The target was a bacterial periplasmic mercury ion-binding protein, and the binder was a nanobody. The site examined comprised a helical face of the target, a neighbouring strand and adjoining loop residues.

Target sequence: MKHLIVAATVFLLSTASAWAGPKNTTLNVSNMTCATCPITVRQALTKVKGVTRAVVDFEKKQATVTFDDAQTNVAALVKATTDAGYPSTVAPADKK

Starting nanobody: QVQLQESGGGLVQAGGSLRLSCTTSGFTPGFYADSWFRQAPGEEREFVGEIITGGGITRYADSVKGRFTISRDNAKNTFYLQMNSLKTEDTAVYYCARESAYGYGKNNNPDLPWGQGTQVTVSS

Folding the sequences together gives this model.
């Protein structure tokens, strides 16, 4: 019992900073009107530090982004696509 | 059915140059990101650079920008990594990969076909 308490205390002290964990968001990018437009959106997103995966769906006009929220955030992702000429908004979670 | 084959690795002195090739086959028509990655012993596989099929758009990791150039010969289904001003830090196994140009995965995508790689060794 005492050894378990010491181990739990060490665990609590070891850090909350090791992992922010990957986050996912979906952006609506309605201005993708050409077959090469998703490539530009992809390139803009991959330049953001902390982005680990981005998949652009041309048919749905959406970008799904996996990122490290210790390094970036959704506002920075929206800014990146906007600065590349493709304004975006955060897609609502599918409730249906 | 899909295949990528790396070639062109070897031993070279620091400051030297080397050109790697990757031949692709079995892929359906489409937009692809043709990329180079490298892995030094004990490290994660690191993105080096890419070229987008059809448009020739390139992107490079900061550590190689200005020294490495990616190009493509569409008629031969082959893309290249020209490595100039090589440093000992560039020593690694180099891998080529092809991914949908609409998708991006940093470091490793377990769904990609990875070849055996080609060793590049830069001596001082």

Every structure and binding outcome described here was predicted by computation, and none was measured. Residues are numbered sequentially along each chain, not by an antibody scheme. Each round made one mutation in the working design, the best variant up to that point. The starting design could not be placed reliably on the target.

Round 1 put glutamine in place of Asn109 in the binder's CDR3, whose contacts were unknown. The bottom line was poorer predicted binding. The variant also lacked a dependable placement, so no contact explained the cost of the longer amide.

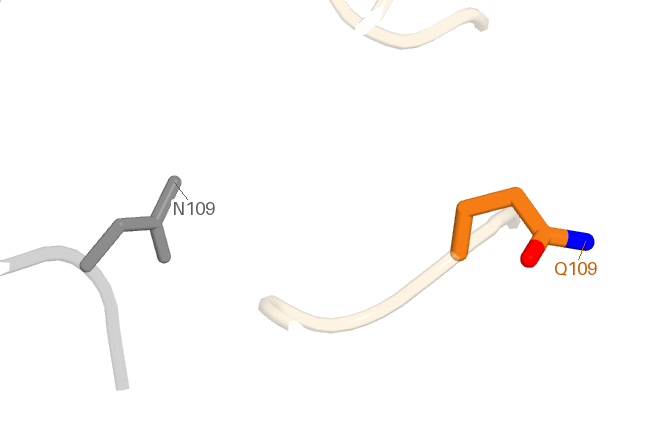
Glutamine (orange) in place of binder Asn109 (gray), with no target residue (blue in other close-ups) near enough to be drawn. Here and below, any dashes link polar atoms that lie close in one sampled model; a bond that most other predictions lack is treated as absent in the text.

Round 2 tested lysine in place of Glu50 in CDR2, again with no known partners. The predicted affinity conferred by this charge reversal trailed that of the working design. The binding geometry remained too uncertain to show why.

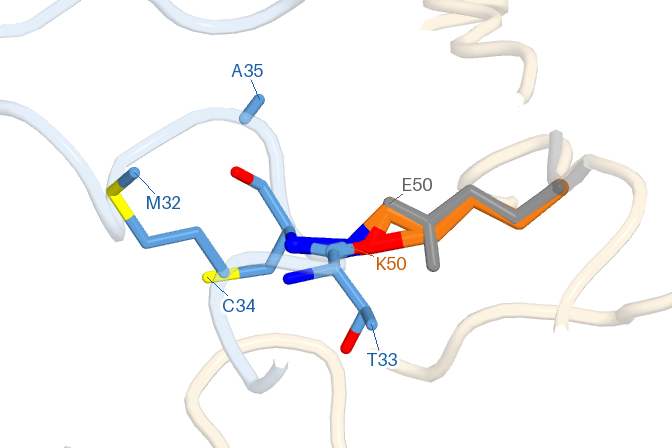
Lysine in place of binder Glu50, with target Met32, Thr33, Cys34 and Ala35.

Round 3 introduced tryptophan in place of Tyr102, a CDR3 residue with no assigned contacts. Modelled binding of the target deteriorated. The complex stayed poorly defined, leaving the effect of the larger ring unexplained.

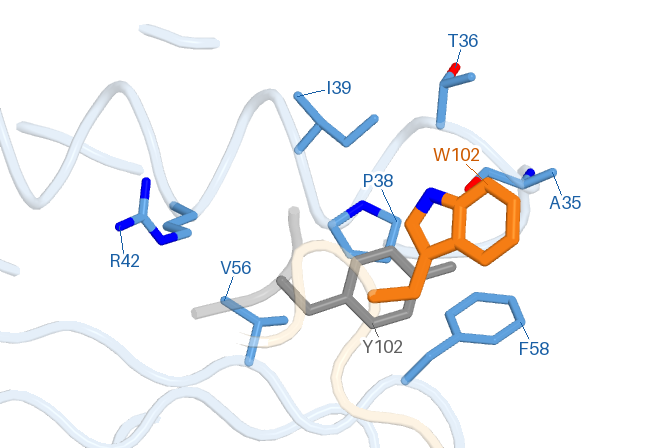
Tryptophan in place of binder Tyr102, with target residues including Pro38, Ile39, Val56 and Phe58.

Round 4 put phenylalanine in place of Glu50, whose partners were still unknown. The net result was poorer predicted binding. No trustworthy contacts emerged for the aromatic ring, and the starting sequence remained the working design.

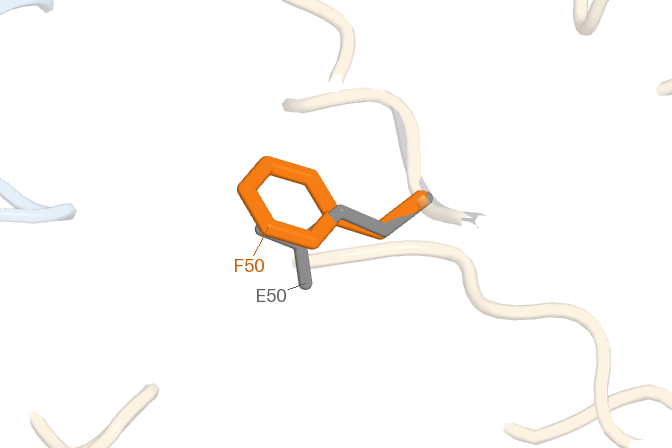
Phenylalanine in place of binder Glu50, with no target residue near enough to be drawn.

Round 5 tested tryptophan in place of Tyr104 in CDR3, likewise without assigned contacts. The predicted affinity far exceeded that of the working design, and the mutation was carried forward. The nanobody now took a defined position, with Trp104 resting against target Arg42, Thr46 and Thr52 and forming a backbone-to-backbone hydrogen bond with target Ala54. The broad indole probably spanned the surface between helix and strand better than tyrosine could, anchoring the loop.

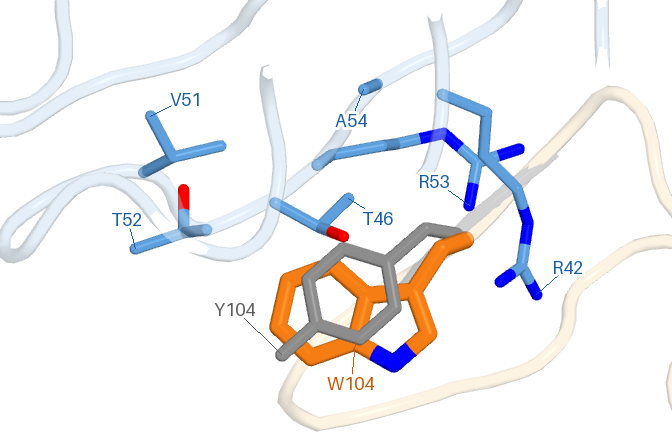
Tryptophan in place of binder Tyr104, with target residues including Arg42, Thr46, Thr52 and Ala54.

Round 6 introduced tryptophan in place of Glu50, which now formed a salt bridge with target Arg42. Computed binding deteriorated sharply, and the defined placement was lost. Lysine, phenylalanine and tryptophan had all fared worse here, suggesting that a negative charge opposite the arginine mattered.

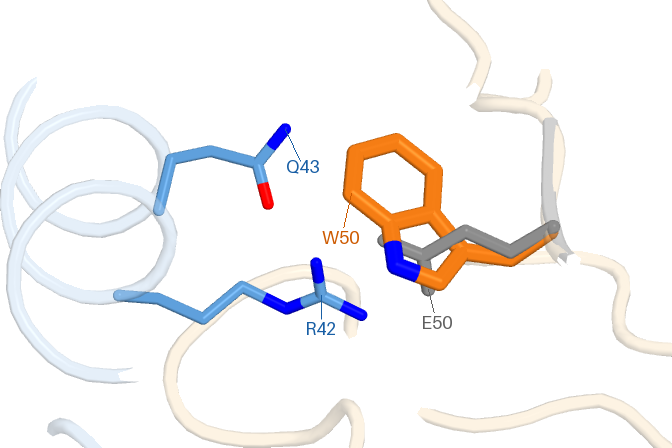
Tryptophan in place of binder Glu50, with target Arg42 and Gln43.

Round 7 put glutamine in place of Trp104, which lay against target Arg42, Thr46 and Thr52 and bonded to the Ala54 backbone. The bottom line was much poorer predicted binding. The variant had no reliable placement. Glutamine could in principle make the same backbone bond, so the loss pointed to the large aromatic surface.

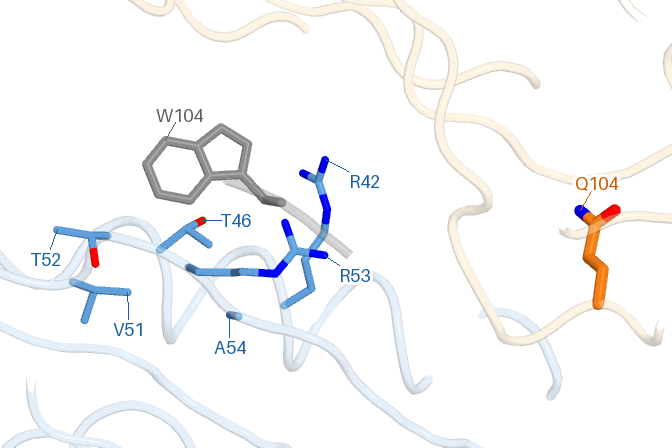
Glutamine in place of binder Trp104, with target residues including Arg42, Thr46, Thr52 and Ala54.

Round 8 tested glycine in place of Ala101, a CDR3 residue that touched target Ile39 and hydrogen-bonded through its backbone to target Arg42. The expected affinity fell far behind that of the working design, and the arrangement of the complex became uncertain. Removing the methyl group probably cost a hydrophobic contact and loosened the loop.

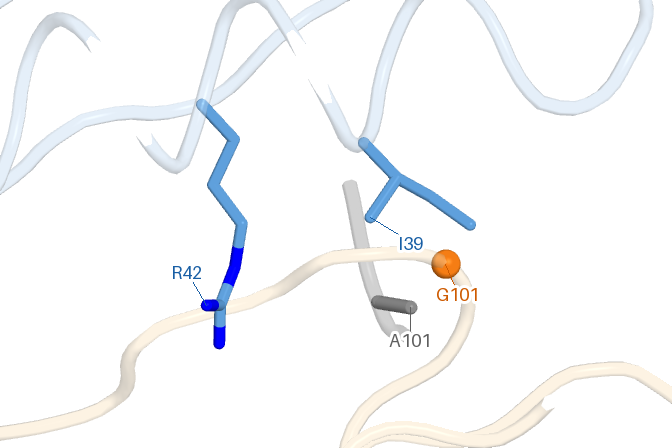
Glycine in place of binder Ala101, with target Ile39 and Arg42.

Round 9 introduced aspartate in place of Ala101, beside the same two target residues. Predicted binding deteriorated greatly, and the nanobody could not be positioned with confidence. Despite the nearby arginine, a larger, charged group was probably ill suited to a spot against hydrophobic Ile39.

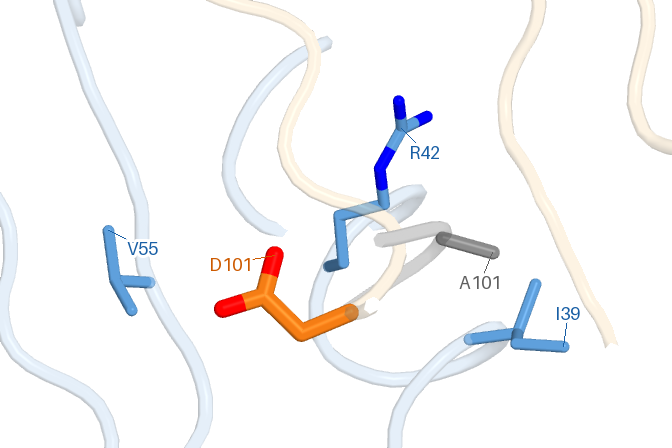
Aspartate in place of binder Ala101, with target Ile39, Arg42 and Val55.

Round 10 put valine in place of Ile52, a CDR2 residue that only grazed target Arg42. On balance, predicted binding was essentially unaffected, and isoleucine was retained. Val52 met target Ile39, while binder Ile57 gained contact with target Gln43. Either branched hydrophobic side chain appeared acceptable.

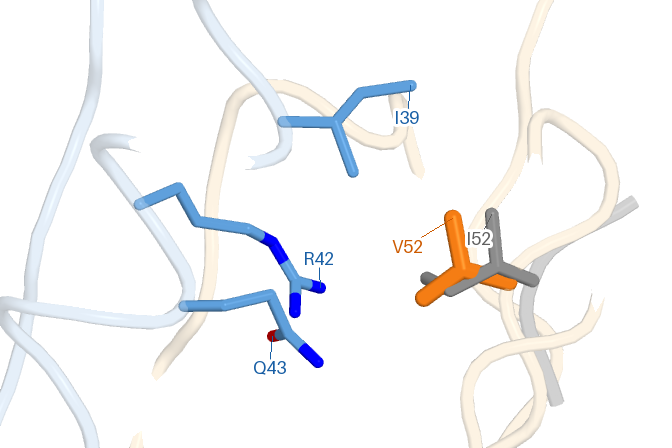
Valine in place of binder Ile52, with target Ile39, Arg42 and Gln43.

Round 11 tested leucine in place of Pro110, a CDR3 residue with no persistent target contact. The computed affinity trailed that of the working design by a wide margin, and the placement became unreliable. Direct contacts did not explain this, although proline's restricted backbone may have helped hold the loop in shape.

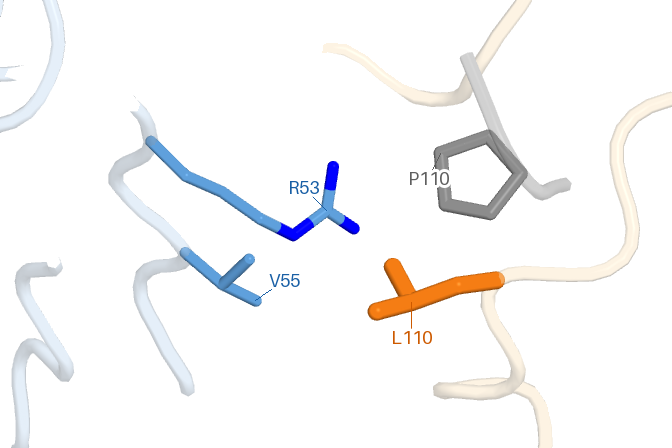
Leucine in place of binder Pro110, with target Arg53 and Val55.

Round 12 introduced serine in place of Gly105 in CDR3, which lightly brushed target Thr52 and Arg53. Modelled binding improved, and the mutation joined Trp104 in the working design. Ser105 formed a hydrogen bond with Arg53. This added polar link to the target strand probably accounted for the gain.

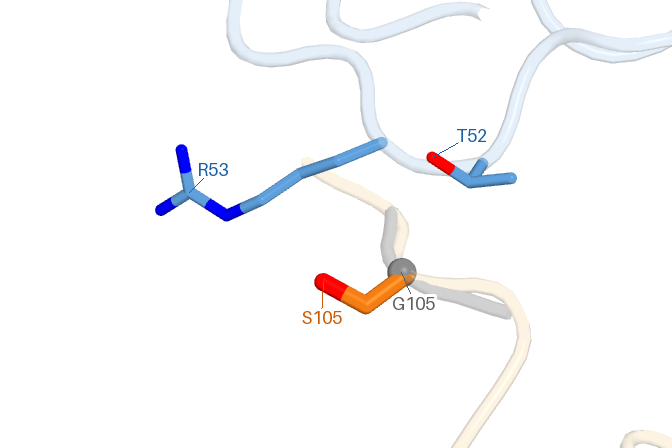
Serine in place of binder Gly105, with target Thr52 and Arg53.

Round 13 put valine in place of Tyr102. The tyrosine nestled among target Pro38, Ile39, Val56 and Phe58, hydrogen-bonded to the Ala35 backbone and paired its own backbone with that of Val56. The upshot was far poorer predicted binding. Valine kept only the Pro38 contact and the backbone pairing. Binder Phe31 also lost target Ala35, although Trp104 gained target Val51. Valine was probably too short to fill this hydrophobic patch, and it had no hydroxyl to offer.

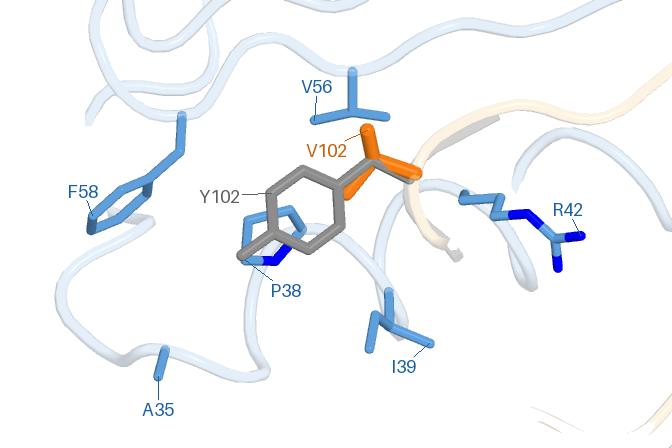
Valine in place of binder Tyr102, with target residues including Ala35, Pro38, Ile39, Val56 and Phe58.

Round 14 tested serine in place of Gly103 in CDR3, whose backbone hydrogen-bonded to target Arg42. The predicted affinity exceeded that of the working design, so the serine was kept. Ser103 preserved the bond and added contact with target Val55. A small side chain probably filled spare room and may also have steadied the loop.

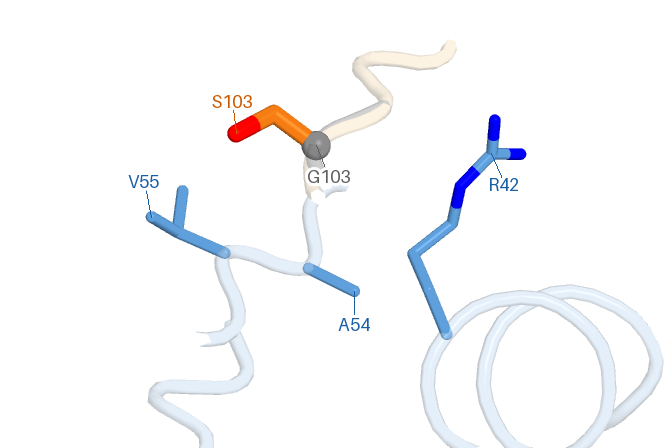
Serine in place of binder Gly103, with target Arg42, Ala54 and Val55.

Round 15 introduced threonine in place of Ile52, which by then rested against target Ile39. Computed binding deteriorated. Thr52 scarcely reached Ile39, and binder Phe31 lost target Ala35 and Thr36. Binder Ile57 and Arg59 gained contacts with target Ile39 and Gln43, respectively, and binder Glu99 formed a salt bridge with target Arg53, but these did not compensate. Because similarly sized valine had been tolerated, polarity was the likelier cause.

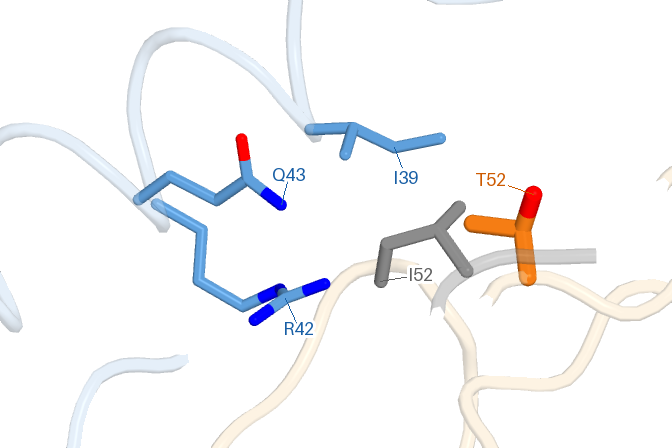
Threonine in place of binder Ile52, with target Ile39, Arg42 and Gln43.

Round 16 again put glycine in place of Ala101, now with both new serines present. The alanine still touched target Ile39 and bonded to Arg42. The bottom line was poorer predicted binding, though by less than in round 8. Gly101 kept the backbone bond but lost Ile39, supporting a role for the methyl group.

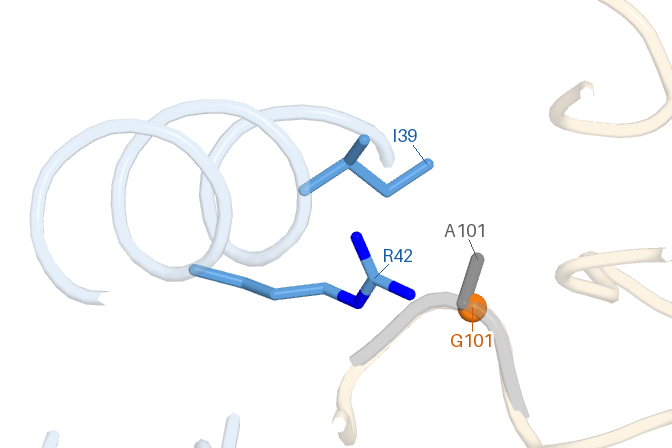
Glycine in place of binder Ala101, shown with target Ile39 and Arg42.

Round 17 tested valine in place of Ala101, starting from those same contacts. The expected affinity fell far short of that of the working design. Val101 retained both interactions, but binder Phe31 lost target Ala35 and Ile39, and binder Ile52 also lost Ile39. The branched side chain probably crowded its neighbours off the target. Together with glycine and aspartate, it suggested a space fitted to a methyl group.

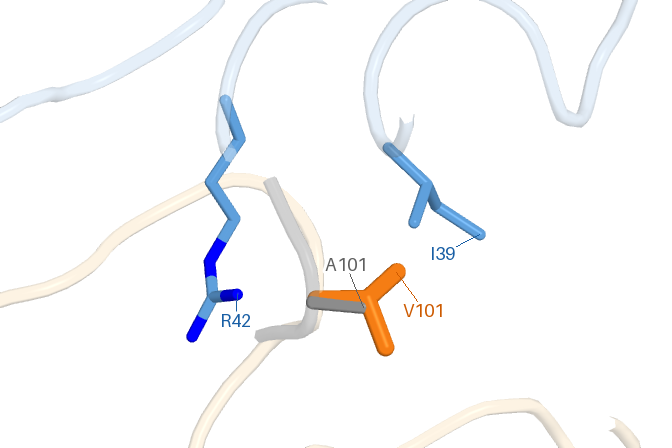
Valine in place of binder Ala101, with target Ile39 and Arg42.

The best design overall was that of round 14, with serine in place of Gly103, tryptophan in place of Tyr104 and serine in place of Gly105. Its predicted binding was far better than that of the start, although the interface was modelled with only moderate confidence.

Final nanobody: QVQLQESGGGLVQAGGSLRLSCTTSGFTPGFYADSWFRQAPGEEREFVGEIITGGGITRYADSVKGRFTISRDNAKNTFYLQMNSLKTEDTAVYYCARESAYSWSKNNNPDLPWGQGTQVTVSS

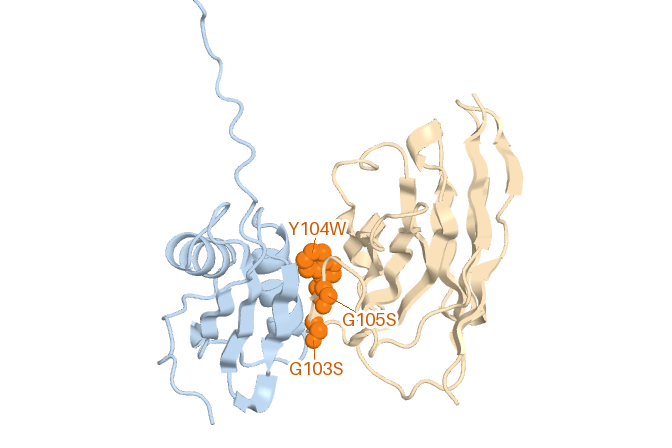
The final complex, with the target pale blue, the binder pale orange and the side chains that differ from the start as orange spheres.

Against this target, the predictions favoured a CDR3 that ran along the strand, with binder Tyr102, Trp104 and Lys106 making backbone hydrogen bonds to target Val56, Ala54 and Thr52, respectively. Aromatic side chains appeared to carry the interface: tryptophan at 104 between helix and strand, and tyrosine at 102 in the patch around target Pro38 and Phe58. Small residues were preferred beside them, namely alanine at 101 and serine at 103 and 105. Outside CDR3, the favoured design set acidic Glu50 opposite target Arg42 and covered target Ile39 with Phe31 and a branched hydrophobic residue at 52. The predictions argued against smaller side chains at 104, valine or tryptophan at 102, any tested departure from alanine at 101, basic or aromatic residues at 50, polar threonine at 52, and leucine in place of Pro110.